# Nanobody mutations against a RelE/ParE family toxin

The target is a type II toxin-antitoxin system RelE/ParE family toxin from Chitinophagaceae. The site combines a helical surface, with both polar and hydrophobic side chains, and the neighbouring strand.

Target sequence: MAYRLIILKAAADDTTEAYNYYEDIQPGLGDRFLAELLVRFNEISRHPQYYGFIDEQHIIRDVKLKSFPYLVVYEIESEAVVIYSVHCAYRNPDKRIRK

Starting nanobody: QVQLVESGGGLVQAGGSLRLSCAVSGRTRIIYASGWFRQAPGKEREFVATINTLPQPPLYADSVKGRFTISRDTAKNMVFLQMNSLKIEDTALYYCAVALKYSENGGGRESEYDYWGQGTQVTVSS

Backbone model:
């Protein structure tokens, strides 16, 4: 049974920013990024426990995209998966804080 | 810049089926929702169905639930509306629309859509 995905506004904004960044580099590259992101969202919704924790409380998990240096950060909450952010793994992490 | 062209409208008998298509071109920004709206003569334009780019369930107006199915072919930049069990009340000009902004409400409001097609006429006869 697939979990319901709850995509927070910050994660949607991250996705828009990343998509536009890649489209500005090359037409169609944003579409490739989005396609890979959606594959990860589908994997998370079906097997959210598969990926490891990133915090000391063992609540927050992440997964890397295969071809792009981006991480999907999420939590399993009851029967839903909450997507907190989609951020670049190698950019300055101190500047990734969002409301 | 973004252009939408609907096709597939026509005359059909009540109880019949019809499939509408929407070709989307000129896209340079992410599309978060694609939707169908309709306007019958003398009425305001109303929501029919929407499909989201992010993994959210499609939304349908109550009047079409179970009869209409929205779908998308991302590789071909196409949005579809399969209309089954058509009723005389479904007679309308059908518009395709796309939203460039994310909405947690799922895109059911006309004001959320940034680009619109010219419409394709569906006429259901008795």
């Amino acid at each position: 049974m697939a979990y319901r995905l709850i995509i927070l506004k910050a994660a949607a904004d991250d996705t828009t920013e990343a998509y536009n960044y890649y489209e500005d580099i090359q037409p169609g590259l944003g579409d490739r990024f989005l396609a890979e992101l959606l594959v990860r969202f589908n994997e998370i919704s079906r097997h959210p426990q598969y990926y490891g924790f990133i915090d000391e409380q063992h609540i927050i998990r992440d997964v890397k995209l295969k071809s792009f240096p981006y991480l999907v950060v999420y939590e399993i909450e009851s029967e839903a998966v909450v997507i907190y952010s989609v951020h670049c793994a190698y950019r300055n992490p101190d500047k990734r804080i969002r409301k | 810049q973004v252009q939408l062209v609907e096709s597939g409208g026509g005359l059909v008998q009540a109880g019949g089926s019809l499939r509408l298509s929407c070709a989307v071109s000129g896209r340079t920004r992410i599309i978060y929702a694609s939707g169908w709206f309709r306007q019958a003569p003398g009425k305001e334009r109303e929501f029919v169905a929407t499909i989201n780019t992010l993994p959210q369930p499609p939304l349908y107006a109550d009047s079409v639930k179970g009869r209409f199915t929205i779908s998308r072919d991302t590789a071909k930049n196409m949005v579809f509306l399969q209309m089954n069990s058509l009723k005389i009340e479904d007679t309308a000009l059908y518009y395709c629309a796309v939203a460039l902004k994310y909405s947690e409400n799922g895109g059911g409001r006309e004001s959320e859509y940034d680009y619109w097609g010219q419409g394709t006429q569906v006429t259901v006869s008795s």

Numbering is sequential along each chain, with no antibody scheme applied. Mutations are in the nanobody, and each variant is compared with the parent, the best design so far. All structures and binding effects here are computed, not measured.

## p.Arg27Trp

The CDR1 mutation p.Arg27Trp is predicted to weaken binding. In the parent, Arg27 hydrogen-bonds to target Tyr19 and forms a salt bridge with target Asp31. The variant has no reliable pose, so lost charge and added bulk are both possible causes.

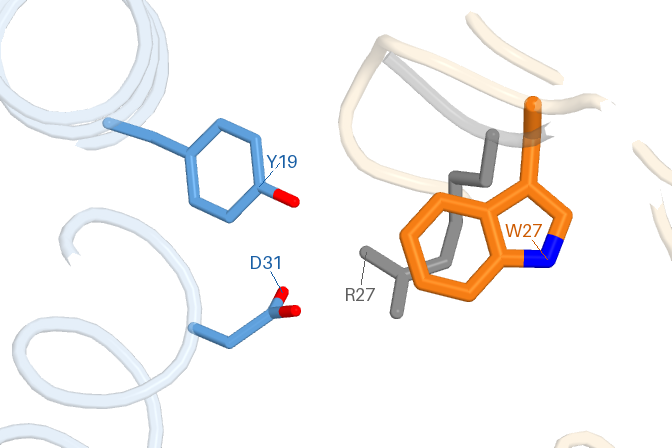
p.Arg27Trp beside target Tyr19 and Asp31, with the old side chain gray, the new one orange and target residues blue. Here and below, any dashes link polar atoms that lie close in one sampled model; the description keeps to bonds found in a majority of the models.

## p.Arg29Tyr

With p.Arg29Tyr, also in CDR1, predicted binding is much weaker. Arg29 lies against target Asn20 and pairs with target Asp24, whereas the tyrosine variant cannot be placed with confidence. A rigid, neutral ring may suit this polar patch less than a flexible, positive side chain.

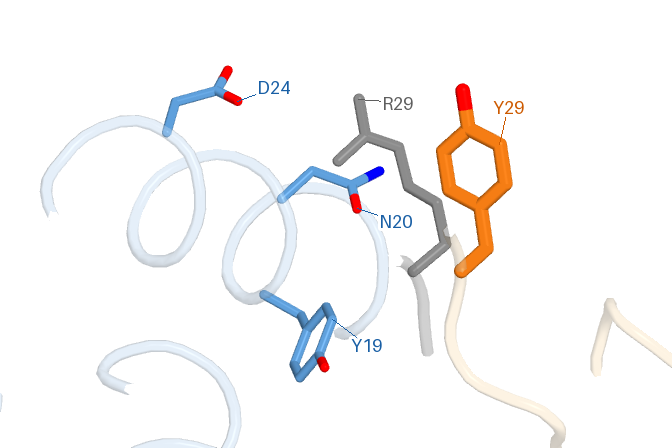
p.Arg29Tyr with target Tyr19, Asn20 and Asp24.

## p.Tyr32Glu

The modelled interaction gets far weaker with p.Tyr32Glu. Tyr32, in CDR1, hydrogen-bonds to the backbone of target Ala12 and to both the backbone and side chain of target Thr16. No dependable pose emerges for glutamate, which ordinarily cannot donate hydrogen bonds and would probably bury a charge against the helix.

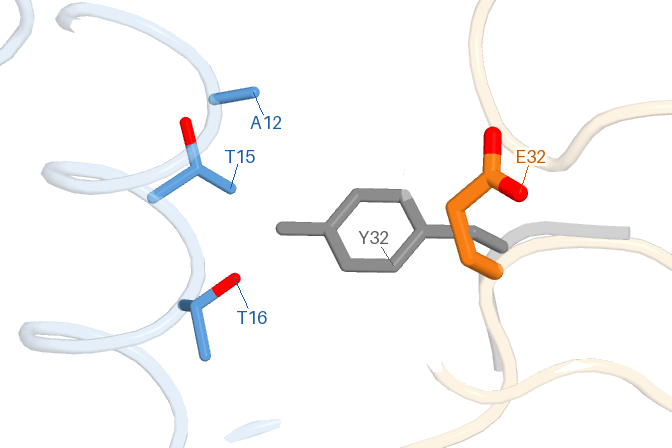
p.Tyr32Glu laid onto the parent's pose, with target Ala12, Thr15 and Thr16.

## p.Tyr102Asn

For p.Tyr102Asn, in CDR3, predicted binding is reduced. Tyr102 hydrogen-bonds to the backbone of target Ile7 and rests against target Ala12. Asparagine only grazes target Lys9 and Ala12, and seems too short to bridge helix and strand. Binder Tyr32 also loses its hydrogen bonds, and new contacts from binder Ile30, Leu54 and Pro55 do not compensate.

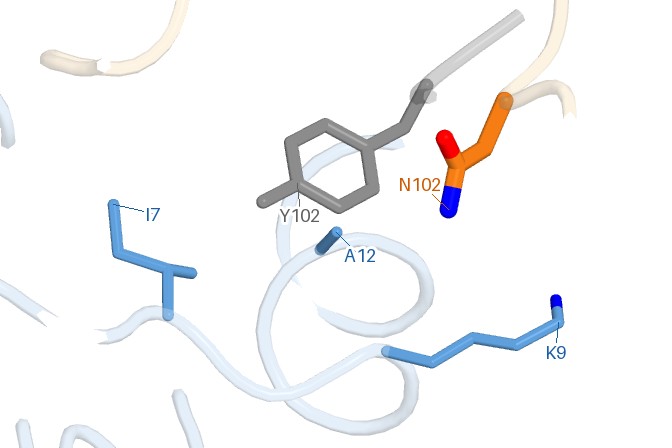
p.Tyr102Asn with target Ile7, Lys9 and Ala12.

## p.Tyr102Leu

At the same position, p.Tyr102Leu is predicted to weaken binding sharply, and the pose becomes uncertain. Leucine is hydrophobic, but its side chain cannot hydrogen-bond to the backbone of target Ile7. Taken with asparagine, this suggests that the position needs both tyrosine's reach and its polar tip.

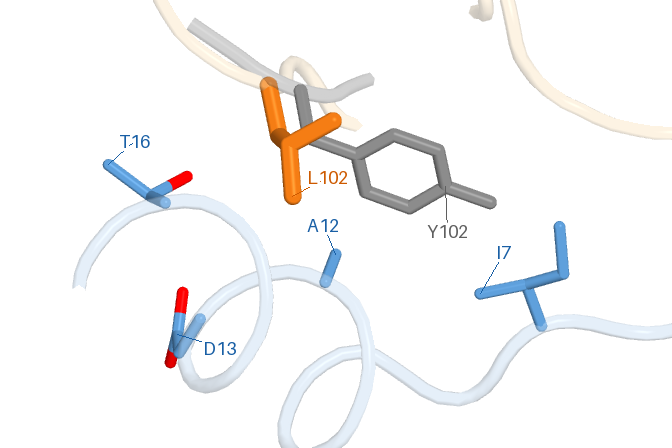
p.Tyr102Leu laid onto the parent's pose, with target Ile7, Ala12, Asp13 and Thr16.

## p.Tyr32His + p.Gly107Ile + p.Arg109Ala

With p.Tyr32His + p.Gly107Ile + p.Arg109Ala, predicted binding is stronger, and this variant becomes the parent. His32 keeps a hydrogen bond to target Thr16 but gives up tyrosine's backbone bonds. The backbone of binder Ile30 gains a hydrogen bond to target Asn20, and binder Leu54 now meets target Ala12.

The smaller ring may let the loops settle closer. However, CDR3 positions 107 and 109, which make no lasting target contact before or after, could act indirectly, so no single mutation can take the credit.

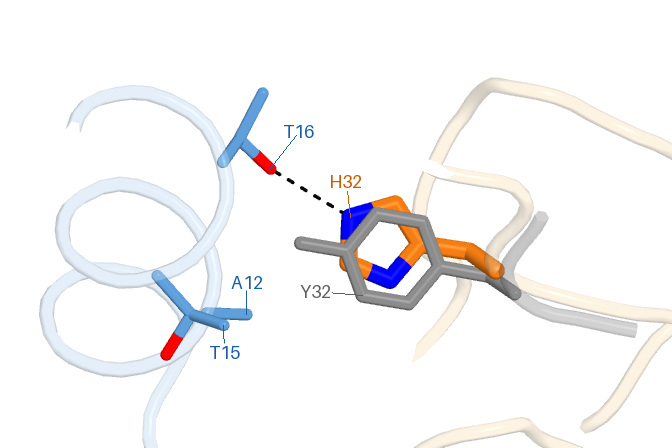
p.Tyr32His with target Ala12, Thr15 and Thr16.

## p.Ile30Leu + p.Leu54Asp + p.Pro55Ile

Combining p.Ile30Leu + p.Leu54Asp + p.Pro55Ile makes predicted binding much weaker, with no trustworthy pose. In the parent, CDR1 Ile30 sits against target Thr16, Tyr19 and Leu34. In CDR2, Leu54 covers target Ile7 and Ala12, and Pro55 covers target Leu5, Ile7 and Phe41. Aspartate on this hydrophobic surface is a plausible cause, but altered branching at 30 or the loss of proline's rigidity could also matter.

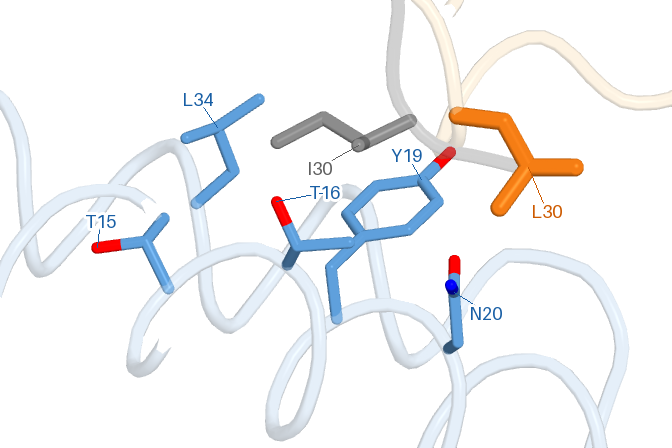
p.Ile30Leu laid onto the parent's pose, with target Thr15, Thr16, Tyr19, Asn20 and Leu34.

## p.Glu110Pro

The CDR3 mutation p.Glu110Pro weakens the modelled interaction. Neither residue makes a persistent target contact, yet the nanobody docks differently. Local contacts do not explain this; proline may constrain the loop unfavorably.

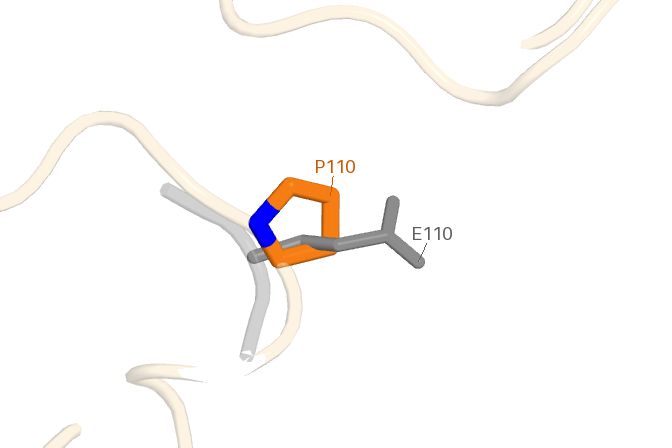
p.Glu110Pro with the parent laid onto the variant's pose and no target residue close enough to draw.

## p.Thr28Ile + p.Leu54Phe + p.Tyr102Gln

For p.Thr28Ile + p.Leu54Phe + p.Tyr102Gln, predicted binding is greatly reduced, and docking is unresolved. In the parent, CDR1 Thr28 only brushes target Asn20 and Glu23, while Leu54 and Tyr102 both engage target Ile7 and Ala12. Losing tyrosine fits the earlier results at 102, though phenylalanine might also crowd the site and the effects cannot be separated.

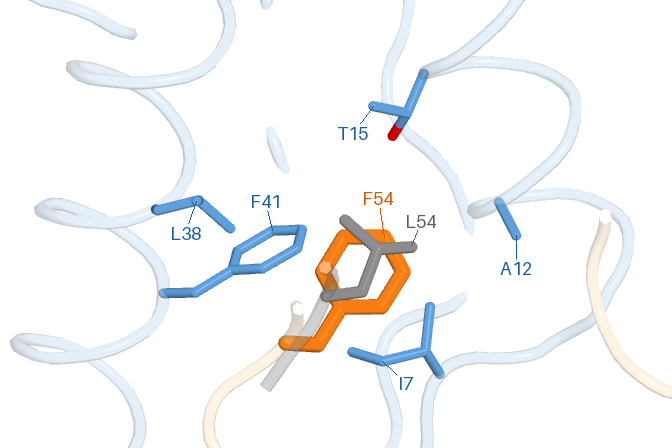
p.Leu54Phe with target Ile7, Ala12, Thr15, Leu38 and Phe41.

## p.Arg29Lys + p.Pro55Trp + p.Tyr102Leu

Together, p.Arg29Lys + p.Pro55Trp + p.Tyr102Leu are predicted to weaken binding severely. The parent's contacts from Arg29 to target Asn20, and from Pro55 and Tyr102 to the target strand, give way to an uncertain pose. Since p.Tyr102Leu alone causes a large predicted loss in the starting design, this variant says little about lysine at 29 or tryptophan at 55.

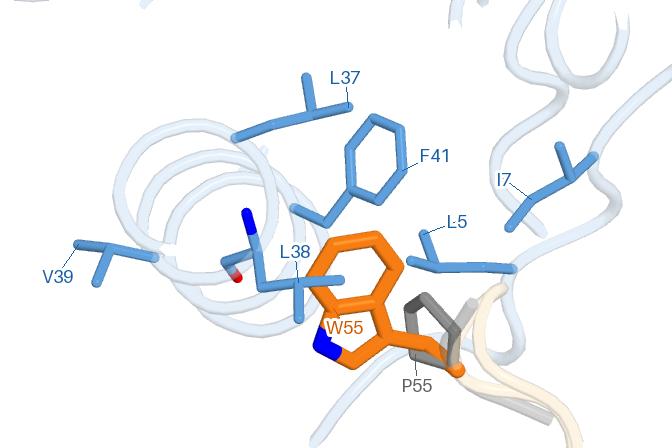
p.Pro55Trp laid onto the parent's pose, with target Leu5, Ile7, Leu37, Leu38, Val39 and Phe41.

## p.Arg29Trp

With p.Arg29Trp, the modelled interaction gets much weaker. Arg29 lies against target Asn20, but the variant adopts another pose, in which Trp29 makes a backbone-to-backbone hydrogen bond with target Lys9. That bond does not involve the indole. As with tyrosine, an aromatic ring appears ill suited to the original polar patch.

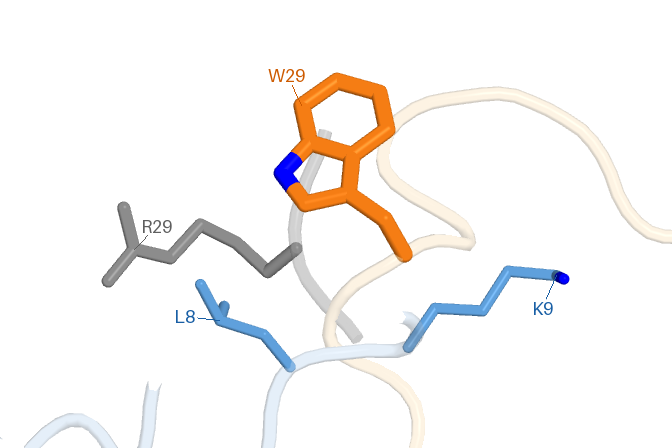
p.Arg29Trp with the parent laid onto the variant's pose, showing target Leu8 and Lys9.

## p.Arg27Leu

After p.Arg27Leu, predicted binding is essentially unchanged, and the parent stays. Leucine gives up arginine's bonds to target Tyr19 and Asp31 and forms no stable contact of its own. Those bonds therefore look dispensable in this parent, and tryptophan's earlier penalty may owe more to bulk than to lost charge.

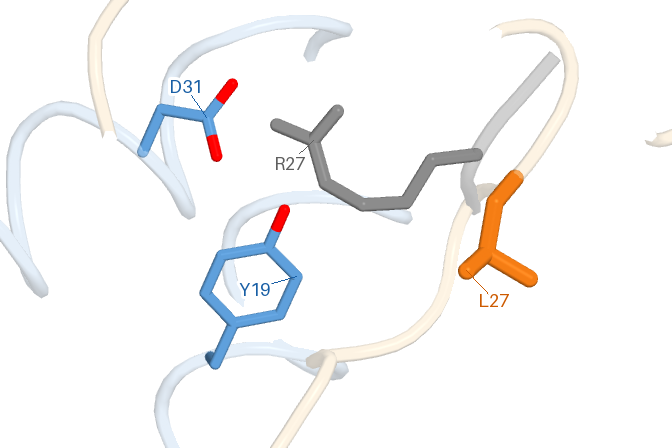
p.Arg27Leu with target Tyr19 and Asp31.

## p.Ser34Thr + p.Asn52Tyr + p.Leu100Glu

The combination p.Ser34Thr + p.Asn52Tyr + p.Leu100Glu leaves predicted binding about the same and is not carried forward. These positions, in CDR1, CDR2 and CDR3 respectively, have no sustained target contact in either design. Binder Glu104 gains contact with target Lys9 while binder Leu54 loses target Ile7, changes that may offset each other.

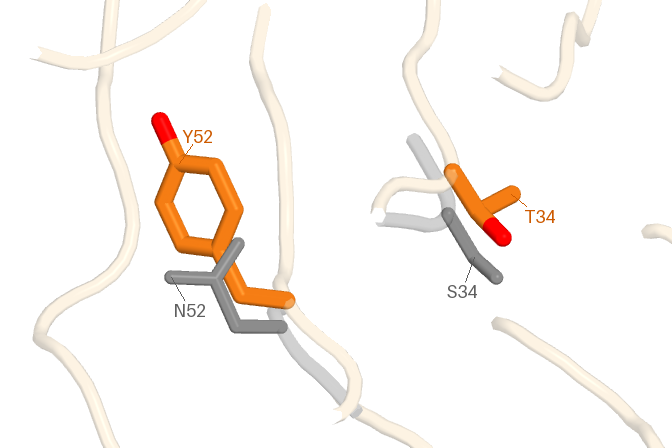
p.Ser34Thr and p.Asn52Tyr, with no target residue close enough to draw.

## p.Gln56Leu

In CDR2, p.Gln56Leu is predicted to weaken binding. Gln56 has no regular partner on the target, whereas leucine reaches target Leu34 in a changed pose. The hydrophobic pairing is chemically reasonable, but apparently does not repay the rearrangement.

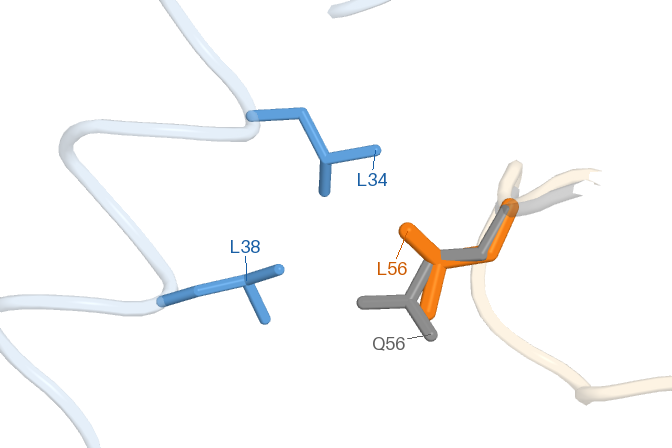
p.Gln56Leu with the parent laid onto the variant's pose, showing target Leu34 and Leu38.

## p.Thr28Asn

Predicted binding holds about level with p.Thr28Asn, so the parent is retained. Threonine skims target Asn20 and Glu23, and asparagine touches these and target Tyr19 just as lightly. Either small polar residue seems adequate at this edge of the interface.

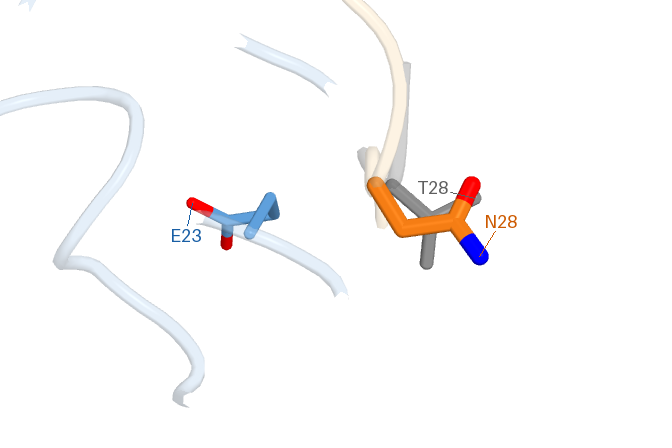
p.Thr28Asn with target Glu23.

## p.Gly108Thr

With p.Gly108Thr, in CDR3, predicted binding is much stronger, and the mutation is kept. Neither glycine nor threonine holds a contact with the target. Elsewhere, binder Tyr102 gains packing against target Lys9, and binder Arg27 loses its hydrogen bond to target Tyr19. These shifts hardly explain so large a gain; replacing flexible glycine may steady the loop that presents Tyr102.

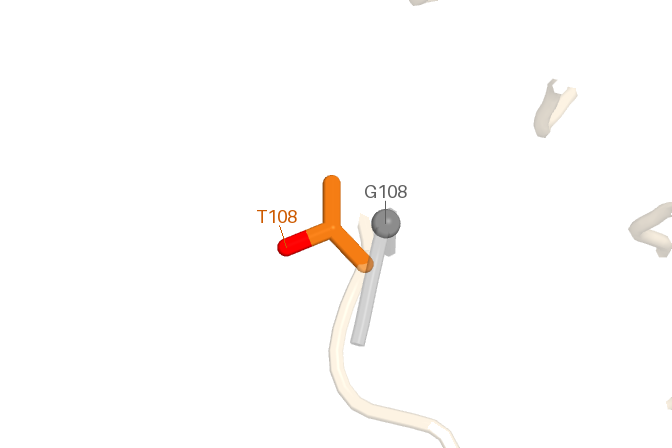
p.Gly108Thr, with no target residue close enough to draw.

## The resulting design

The best design carries p.Tyr32His + p.Gly107Ile + p.Gly108Thr + p.Arg109Ala. Its predicted binding is far stronger than the starting nanobody's, and its interface is modelled with confidence.

Final sequence: QVQLVESGGGLVQAGGSLRLSCAVSGRTRIIHASGWFRQAPGKEREFVATINTLPQPPLYADSVKGRFTISRDTAKNMVFLQMNSLKIEDTALYYCAVALKYSENGITAESEYDYWGQGTQVTVSS

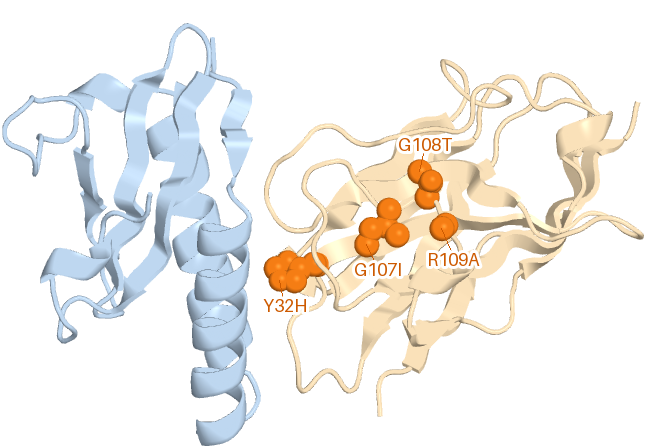
The whole final complex, with the target pale blue, the nanobody pale orange and side chains that differ from the start as orange spheres.

## What this target wants from a binder

The predictions favor tyrosine at binder position 102, hydrogen-bonded to the backbone of target Ile7 and lying against target Lys9 and Ala12. They favor arginine at 29, beside target Asn20 and Asp24, and a hydrogen-bonding ring such as histidine at 32, facing target Thr16. Binder Arg27 pairs with target Asp31, but leucine serves about as well.

The hydrophobic surface is covered by binder Ile30 on target Tyr19 and Leu34, Leu54 on target Ile7 and Ala12, and Pro55 on target Leu5, Ile7 and Phe41. These nonpolar residues seem worth keeping, although they are only mutated in combinations. Binder Thr53 and framework Thr74 add packing on target Leu34, with Thr74 also reaching target Leu38.

Away from the contacts, the predictions favor threonine over glycine at binder position 108, in the context of Ile107 and Ala109. They argue against tryptophan at 27, aromatic rings at 29, glutamate at 32, shorter replacements for Tyr102, and the leucine at 56 or proline at 110 that each shift the pose.